How can a small protein grip a surface where greasy side chains, charged groups and exposed backbone lie side by side? Burying the first pays, but the others give up their water only at a cost. That is the problem this CheW-like domain-containing protein from Roseobacteraceae poses to a 65-residue minibinder.

Target: MHDTQTESRTANRVEIVCFTVEDQDFSIEISHVLEIRGWTSTTTLPHAPDFVVGMMNLRGTVLPVVDLSLRLGFGKTEPGKRHVIIIAQIDHKIIGFLVDAVSDIITVDEAEMQATPDVSSSRTQAFIRGVHSLDDKLVRAIDVREVLPREAPLSA

Starting binder: QELSEEEREEIVRKLKEQFDYPENQTHRSLVRLKSGDYVFVTFFVRREGNKLEIEILRIRKRRRQ

Predicted starting complex, target first:
């Protein structure tokens, strides 16, 4: 992109990875995403929160996999070959998010992100930092820090 | 969105190393290149005899932030 005539508002433009959970559209900023891969089996961890599917080994790094559907309050995922893991880094933690599918990477203007419009689903809303209104859909931006397990119980 | 043949081969190799995607359907993934760039890839996985083949359908190359 050589459009140097673009106004200073390009500083608020970010790329987001769009994905689905239970036929609903969500996003995470691409700056957090290390890679996207297909589902792989995990080692179950006793005493972990129920939304932690287990631990996976990614090229020598052991990381927890979060069932994002369960975390958001939609219900437990039965993982299969159609499912996808988004590998994300938040600060110094690496974590996998189990989701139904990745749909696209798009550019949005963060200044135009809207507040969540409805409080009727307060459990889910606790994990959403805002909504991107796109031509054909609403995409709810995940608050990546809020979806993490509160502790790292995974290596104790 | 122009990729060298070397970059294309790297993408295919990495997709094959990192997944057990269902065959006969389209998938999307993010691949990190040795250059440090990343590529959002739309691809099709099909079975041909005893091995899976990957056909790249679409690529969006992005620089790492």

Every structure and outcome here is computed, and none comes from an experiment. Each round is judged against the parent, the best design so far.

Problem: What does R32Y, in the binder's first strand, do?

Solution: Its predicted effect is neutral. Arginine only grazes target Leu34, whereas tyrosine rests against it and hydrogen-bonds to the target's Val33 backbone. The added contacts bring no evident advantage, and the parent stays.

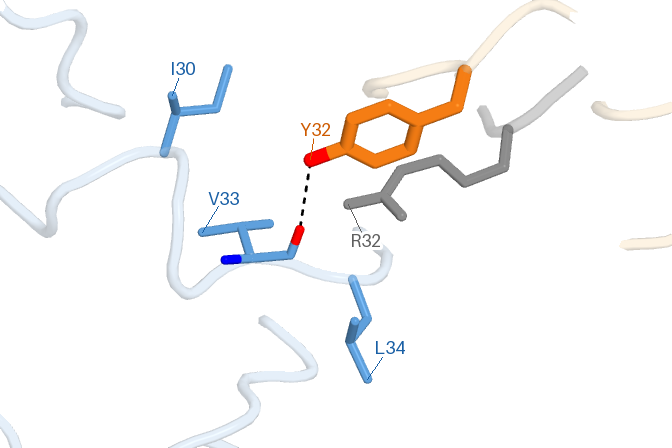
R32Y beside target Ile30, Val33 and Leu34, with the old side chain gray, the new one orange and target residues blue. Here and below, any dashes link polar atoms that lie close in one sampled model; the description keeps to bonds found in a majority of the models.

Problem: What about L30M, on the same strand?

Solution: It is predicted to be tolerated, and is not kept. Leucine touches target Val33, Glu35 and Ile36; methionine trades Glu35 for target Ile30 and Ile105. One hydrophobic side chain apparently stands in for another.

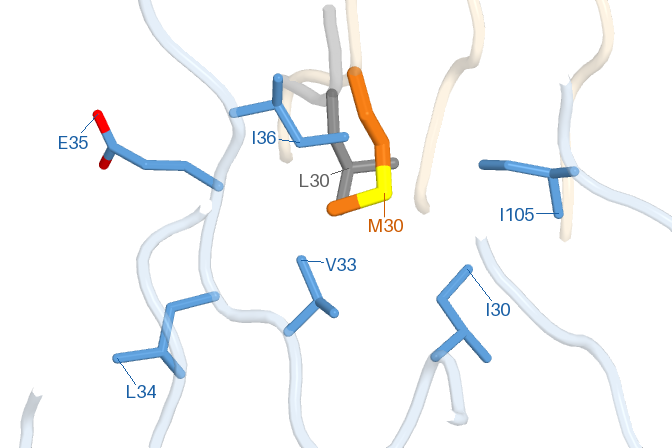
L30M among target Ile30, Val33, Glu35, Ile36 and Ile105.

Problem: How do S29R in the first strand and R64K in the tail fare together?

Solution: Predicted binding is about the same, so the parent stands. Binder Arg29 lies against target Ile36 and Arg37, giving up serine's hydrogen bond to the Ile36 backbone, and binder Gln25 loses its bond to target Arg82. Position 64 makes no lasting contact either way. Gains and losses may cancel.

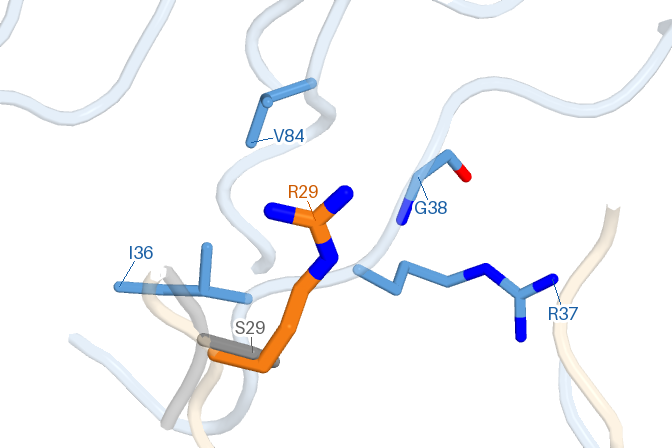
S29R near target Ile36, Arg37, Gly38 and Val84.

Problem: And if the substitution is S29D?

Solution: This is a poorer predicted binder, and is dropped. It has no reliable pose, but a carboxylate plausibly sits badly against the target's Ile36 backbone, where serine's hydroxyl could donate a hydrogen bond.

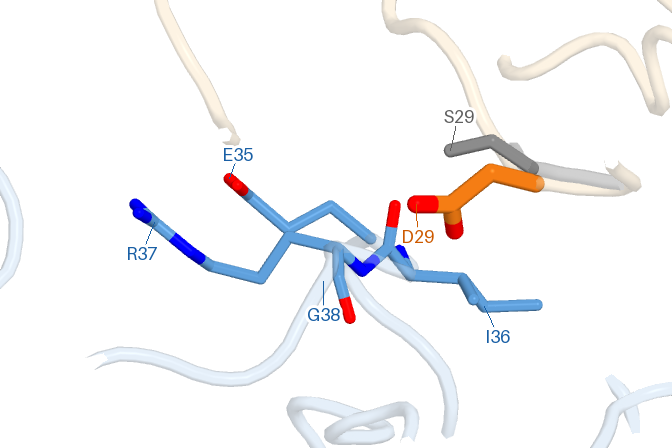
S29D laid onto the parent's pose, near target Glu35, Ile36, Arg37 and Gly38.

Problem: What follows from pairing Y38L in the second strand with R62Y in the third?

Solution: The result is a far better predicted binder, which becomes the parent. Binder Leu38 meets target Ile30, where tyrosine had no steady partner. Binder Tyr62 loses arginine's salt bridge to target Glu15 but still leans on that residue and reaches target Ile30 and Ile105. Binder Leu30 also gains contact with Ile105. Fuller burial of this hydrophobic patch is the likely reason, though neither substitution can be credited alone.

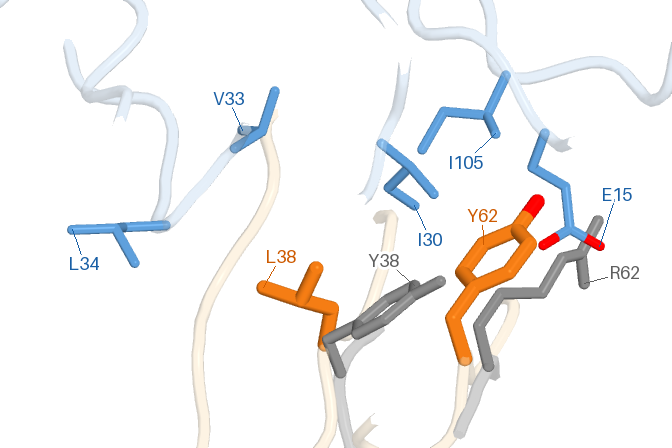
R62Y and Y38L with target Glu15, Ile30 and Ile105.

Problem: Where do Q25L in the first strand and F40L in the second take this parent?

Solution: Their predicted effect is strongly negative, and both are discarded. Binder Gln25 has no steady contact in this parent, while Phe40 covers target Val102, Asp104 and Ile105. Losing the ring is the natural suspect, but with two substitutions and no trustworthy pose, that remains a guess.

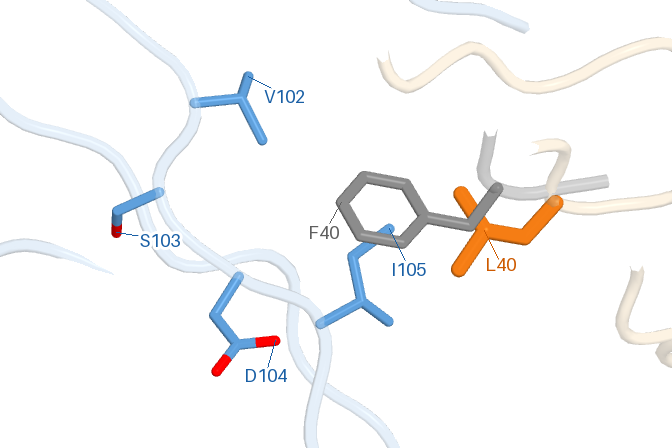
F40L beside target Val102, Ser103, Asp104 and Ile105.

Problem: Does moving a methyl branch, as in L30I, matter?

Solution: It is predicted to be tolerated, without displacing the parent. The binder's isoleucine keeps target Ile36 and Ile105 and exchanges Val33 for Val17 and Val102. Hydrogen bonds from binder positions 29 and 30 to the Ile36 backbone disappear, while binder Gln18 gains one to target Gly38. The interface seems to readjust at little net cost.

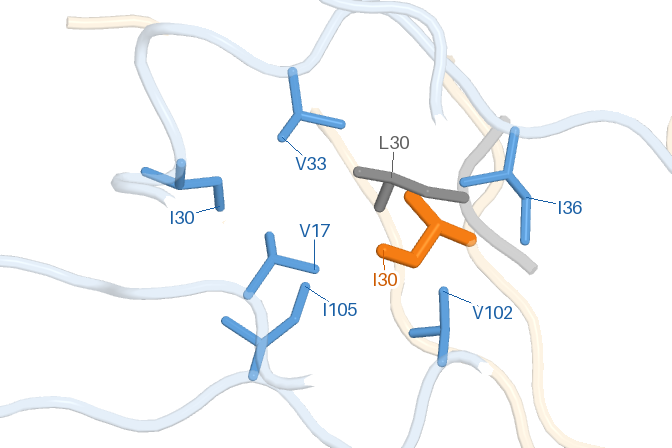
L30I among target Val17, Val33, Ile36, Val102 and Ile105.

Problem: What does L30D do at the same position?

Solution: It is predicted to be severely damaging, so leucine stays. No dependable pose emerges. Aspartate presumably puts a charge among target Val33, Ile36 and Ile105, a nonpolar setting that accepts leucine, methionine and isoleucine.

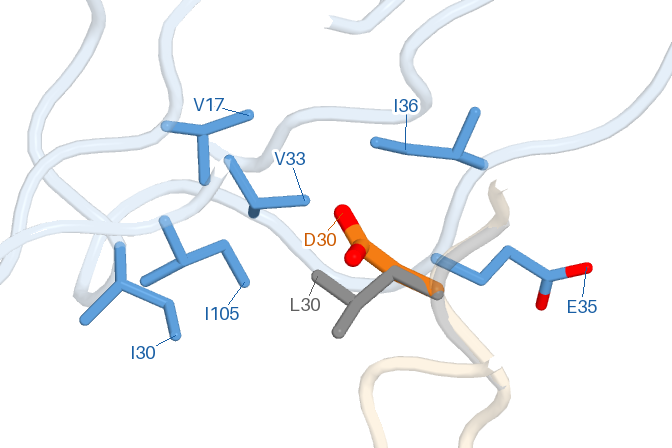
L30D laid onto the parent's pose, near target Val33, Ile36 and Ile105.

Problem: What comes of reversing a first-strand charge with R28D?

Solution: The variant is a far poorer predicted binder and is set aside. Arginine merely brushes target Val102 and Ser103, and aspartate brushes Ser103, so direct contacts explain little. Binder Leu30 does lose its backbone hydrogen bond with target Ile36; repulsion from target Asp104 might be shifting the strand.

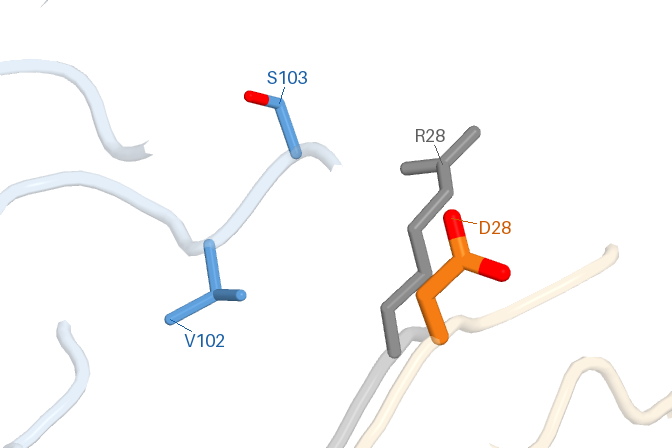
R28D near target Val102 and Ser103.

Problem: How does the binder respond to Y21E in a loop plus R32N in the first strand?

Solution: The pair is predicted to be very damaging and is not adopted. In this parent, Tyr21 rests on target Gly38, while Arg32 lies against target Leu34 and hydrogen-bonds to the Val33 and Leu34 backbone. Asparagine may be too short for that job, but the pose is uncertain and either substitution could be responsible.

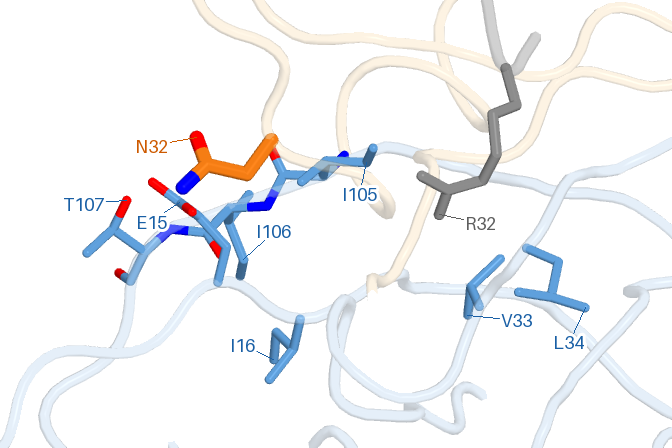
R32N laid onto the parent's pose, near target Val33, Leu34 and Ile105.

Problem: What happens when Q25E turns a first-strand amide into an acid?

Solution: The predicted effect is positive, and Q25E is carried forward. Where glutamine had no steady partner, glutamate forms a salt bridge with target Arg82. The two are nearly the same shape, so charge probably makes the difference.

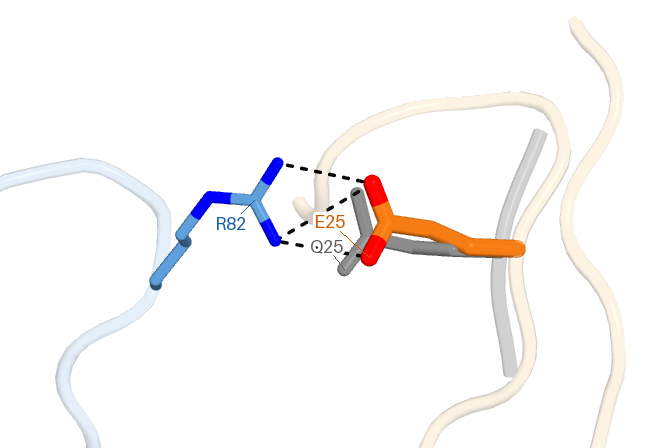
Q25E beside target Arg82.

Problem: Does the same exchange at the binder's N-terminus, Q1E, behave similarly?

Solution: Here the predicted effect is neutral, and the parent is unchanged. Neither residue holds a target contact, so the charge seems to have nothing to pair with.

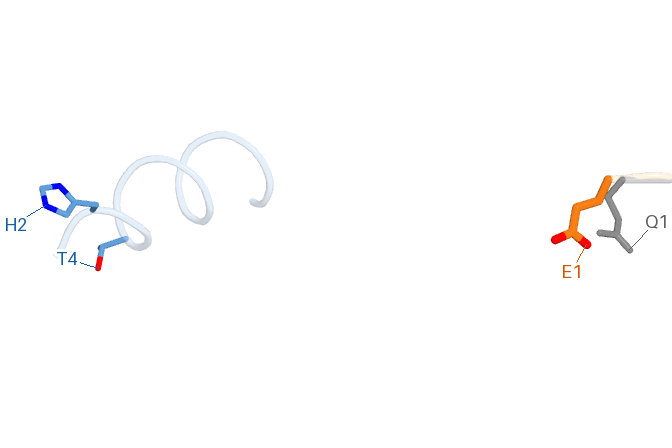
Q1E with target His2 and Thr4.

Problem: Back in the first strand, what does R32F bring?

Solution: It gives a much poorer predicted binder, so arginine remains. The pose is unresolved, but a phenyl ring cannot replace arginine's hydrogen bonds to the target's Val33 and Leu34 backbone. Tyrosine, tolerated in an earlier parent, can donate such a bond, which suggests that a donor with enough reach matters.

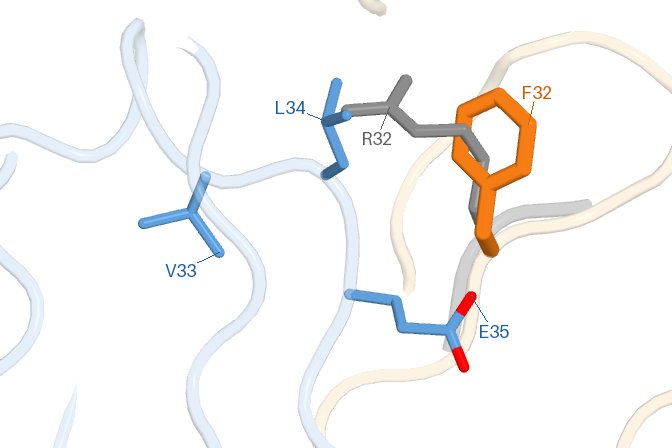
R32F near target Val33, Leu34 and Glu35.

Problem: How does R60M, in the third strand, turn out?

Solution: Its predicted effect is sharply negative, and it is rejected. Arginine forms a salt bridge with target Asp104 and a hydrogen bond to the Ile105 backbone. Methionine holds no steady contact, so a long side chain without the charged tip appears insufficient.

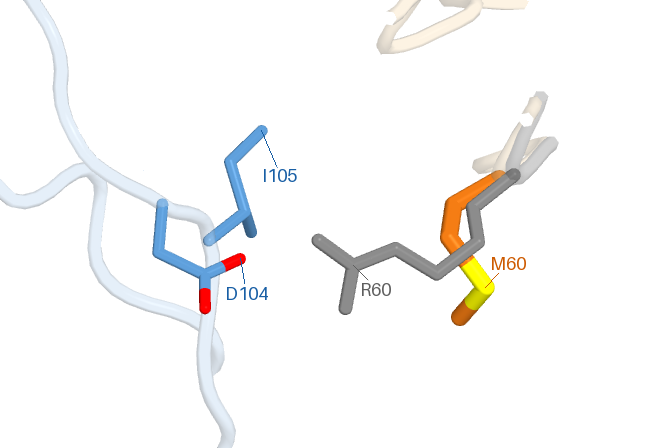
R60M beside target Asp104 and Ile105.

Problem: What does the first strand make of S29L?

Solution: The substitution is predicted to be advantageous and joins the parent. Serine's hydrogen bond to the target's Ile36 backbone gives way to packing against target Ile36, Arg37 and Val84. Arginine here touched only the first two, so reaching Val84 without bringing a charge may be what pays.

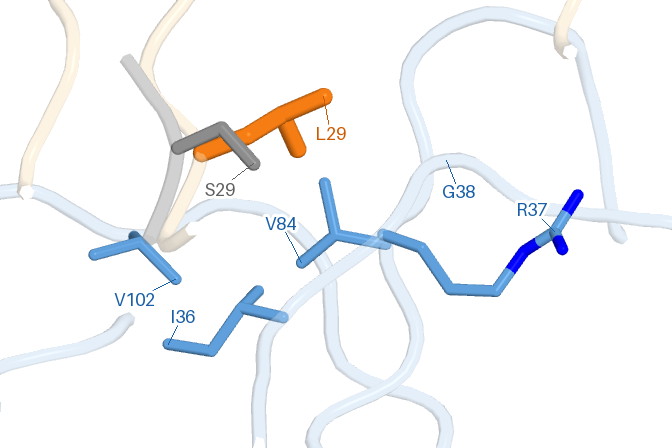
S29L among target Ile36, Arg37 and Val84.

Problem: What difference does the extra hydroxyl of F40Y make in the second strand?

Solution: It makes a poorer predicted binder, and phenylalanine is retained. Both rings lie on target Val102, Asp104 and Ile105, so the contacts do not explain the loss. Partly burying the hydroxyl may carry a cost.

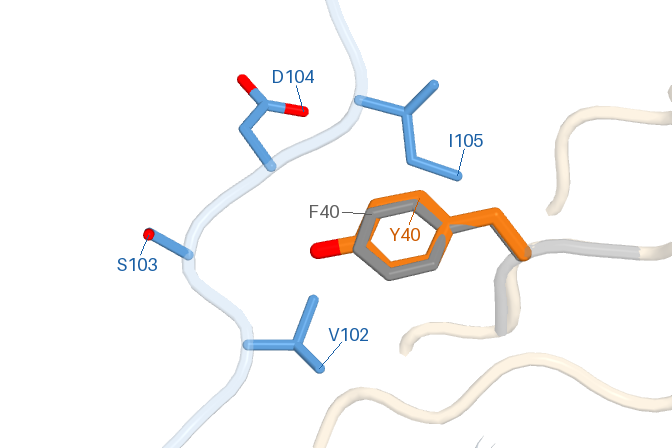
F40Y beside target Val102, Ser103, Asp104 and Ile105.

The best design overall carries Q25E, S29L, Y38L and R62Y. It is a far better predicted binder than the start, with a confidently modelled interface.

Final binder: QELSEEEREEIVRKLKEQFDYPENETHRLLVRLKSGDLVFVTFFVRREGNKLEIEILRIRKYRRQ

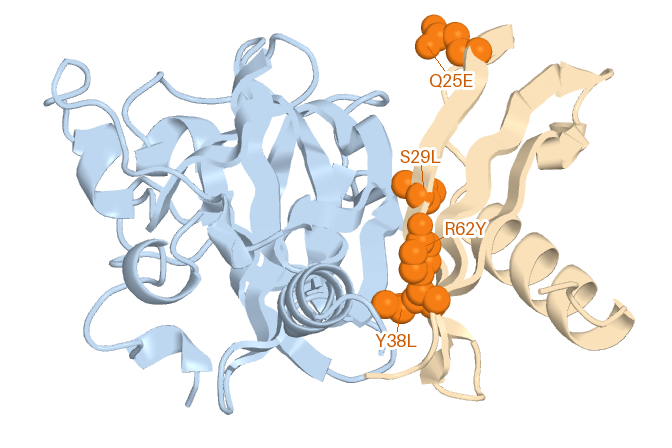
The final complex, with the target pale blue, the binder pale orange and side chains that differ from the start as orange spheres.

What, then, does this target want? The predictions favor hydrophobic cover: binder Leu29 on target Ile36, Arg37 and Val84, a nonpolar side chain at binder position 30 against Ile36, and binder Phe40 over target Val102, Asp104 and Ile105. Binder Leu38 and Tyr62, tested only together, extend that cover to target Ile30.

Around it, they favor matched polar partners: binder Glu25 for target Arg82, binder Arg60 for target Asp104, and a long hydrogen-bond donor at binder position 32 for the target's Val33 and Leu34 backbone. Binder Gln18, Asp20 and Pro22 add loop contacts, including Asp20's salt bridge to target Lys81, but their importance is untested.

On the binder, the predictions argue against aspartate at 28, 29 or 30, phenylalanine at 32, tyrosine at 40 and methionine at 60.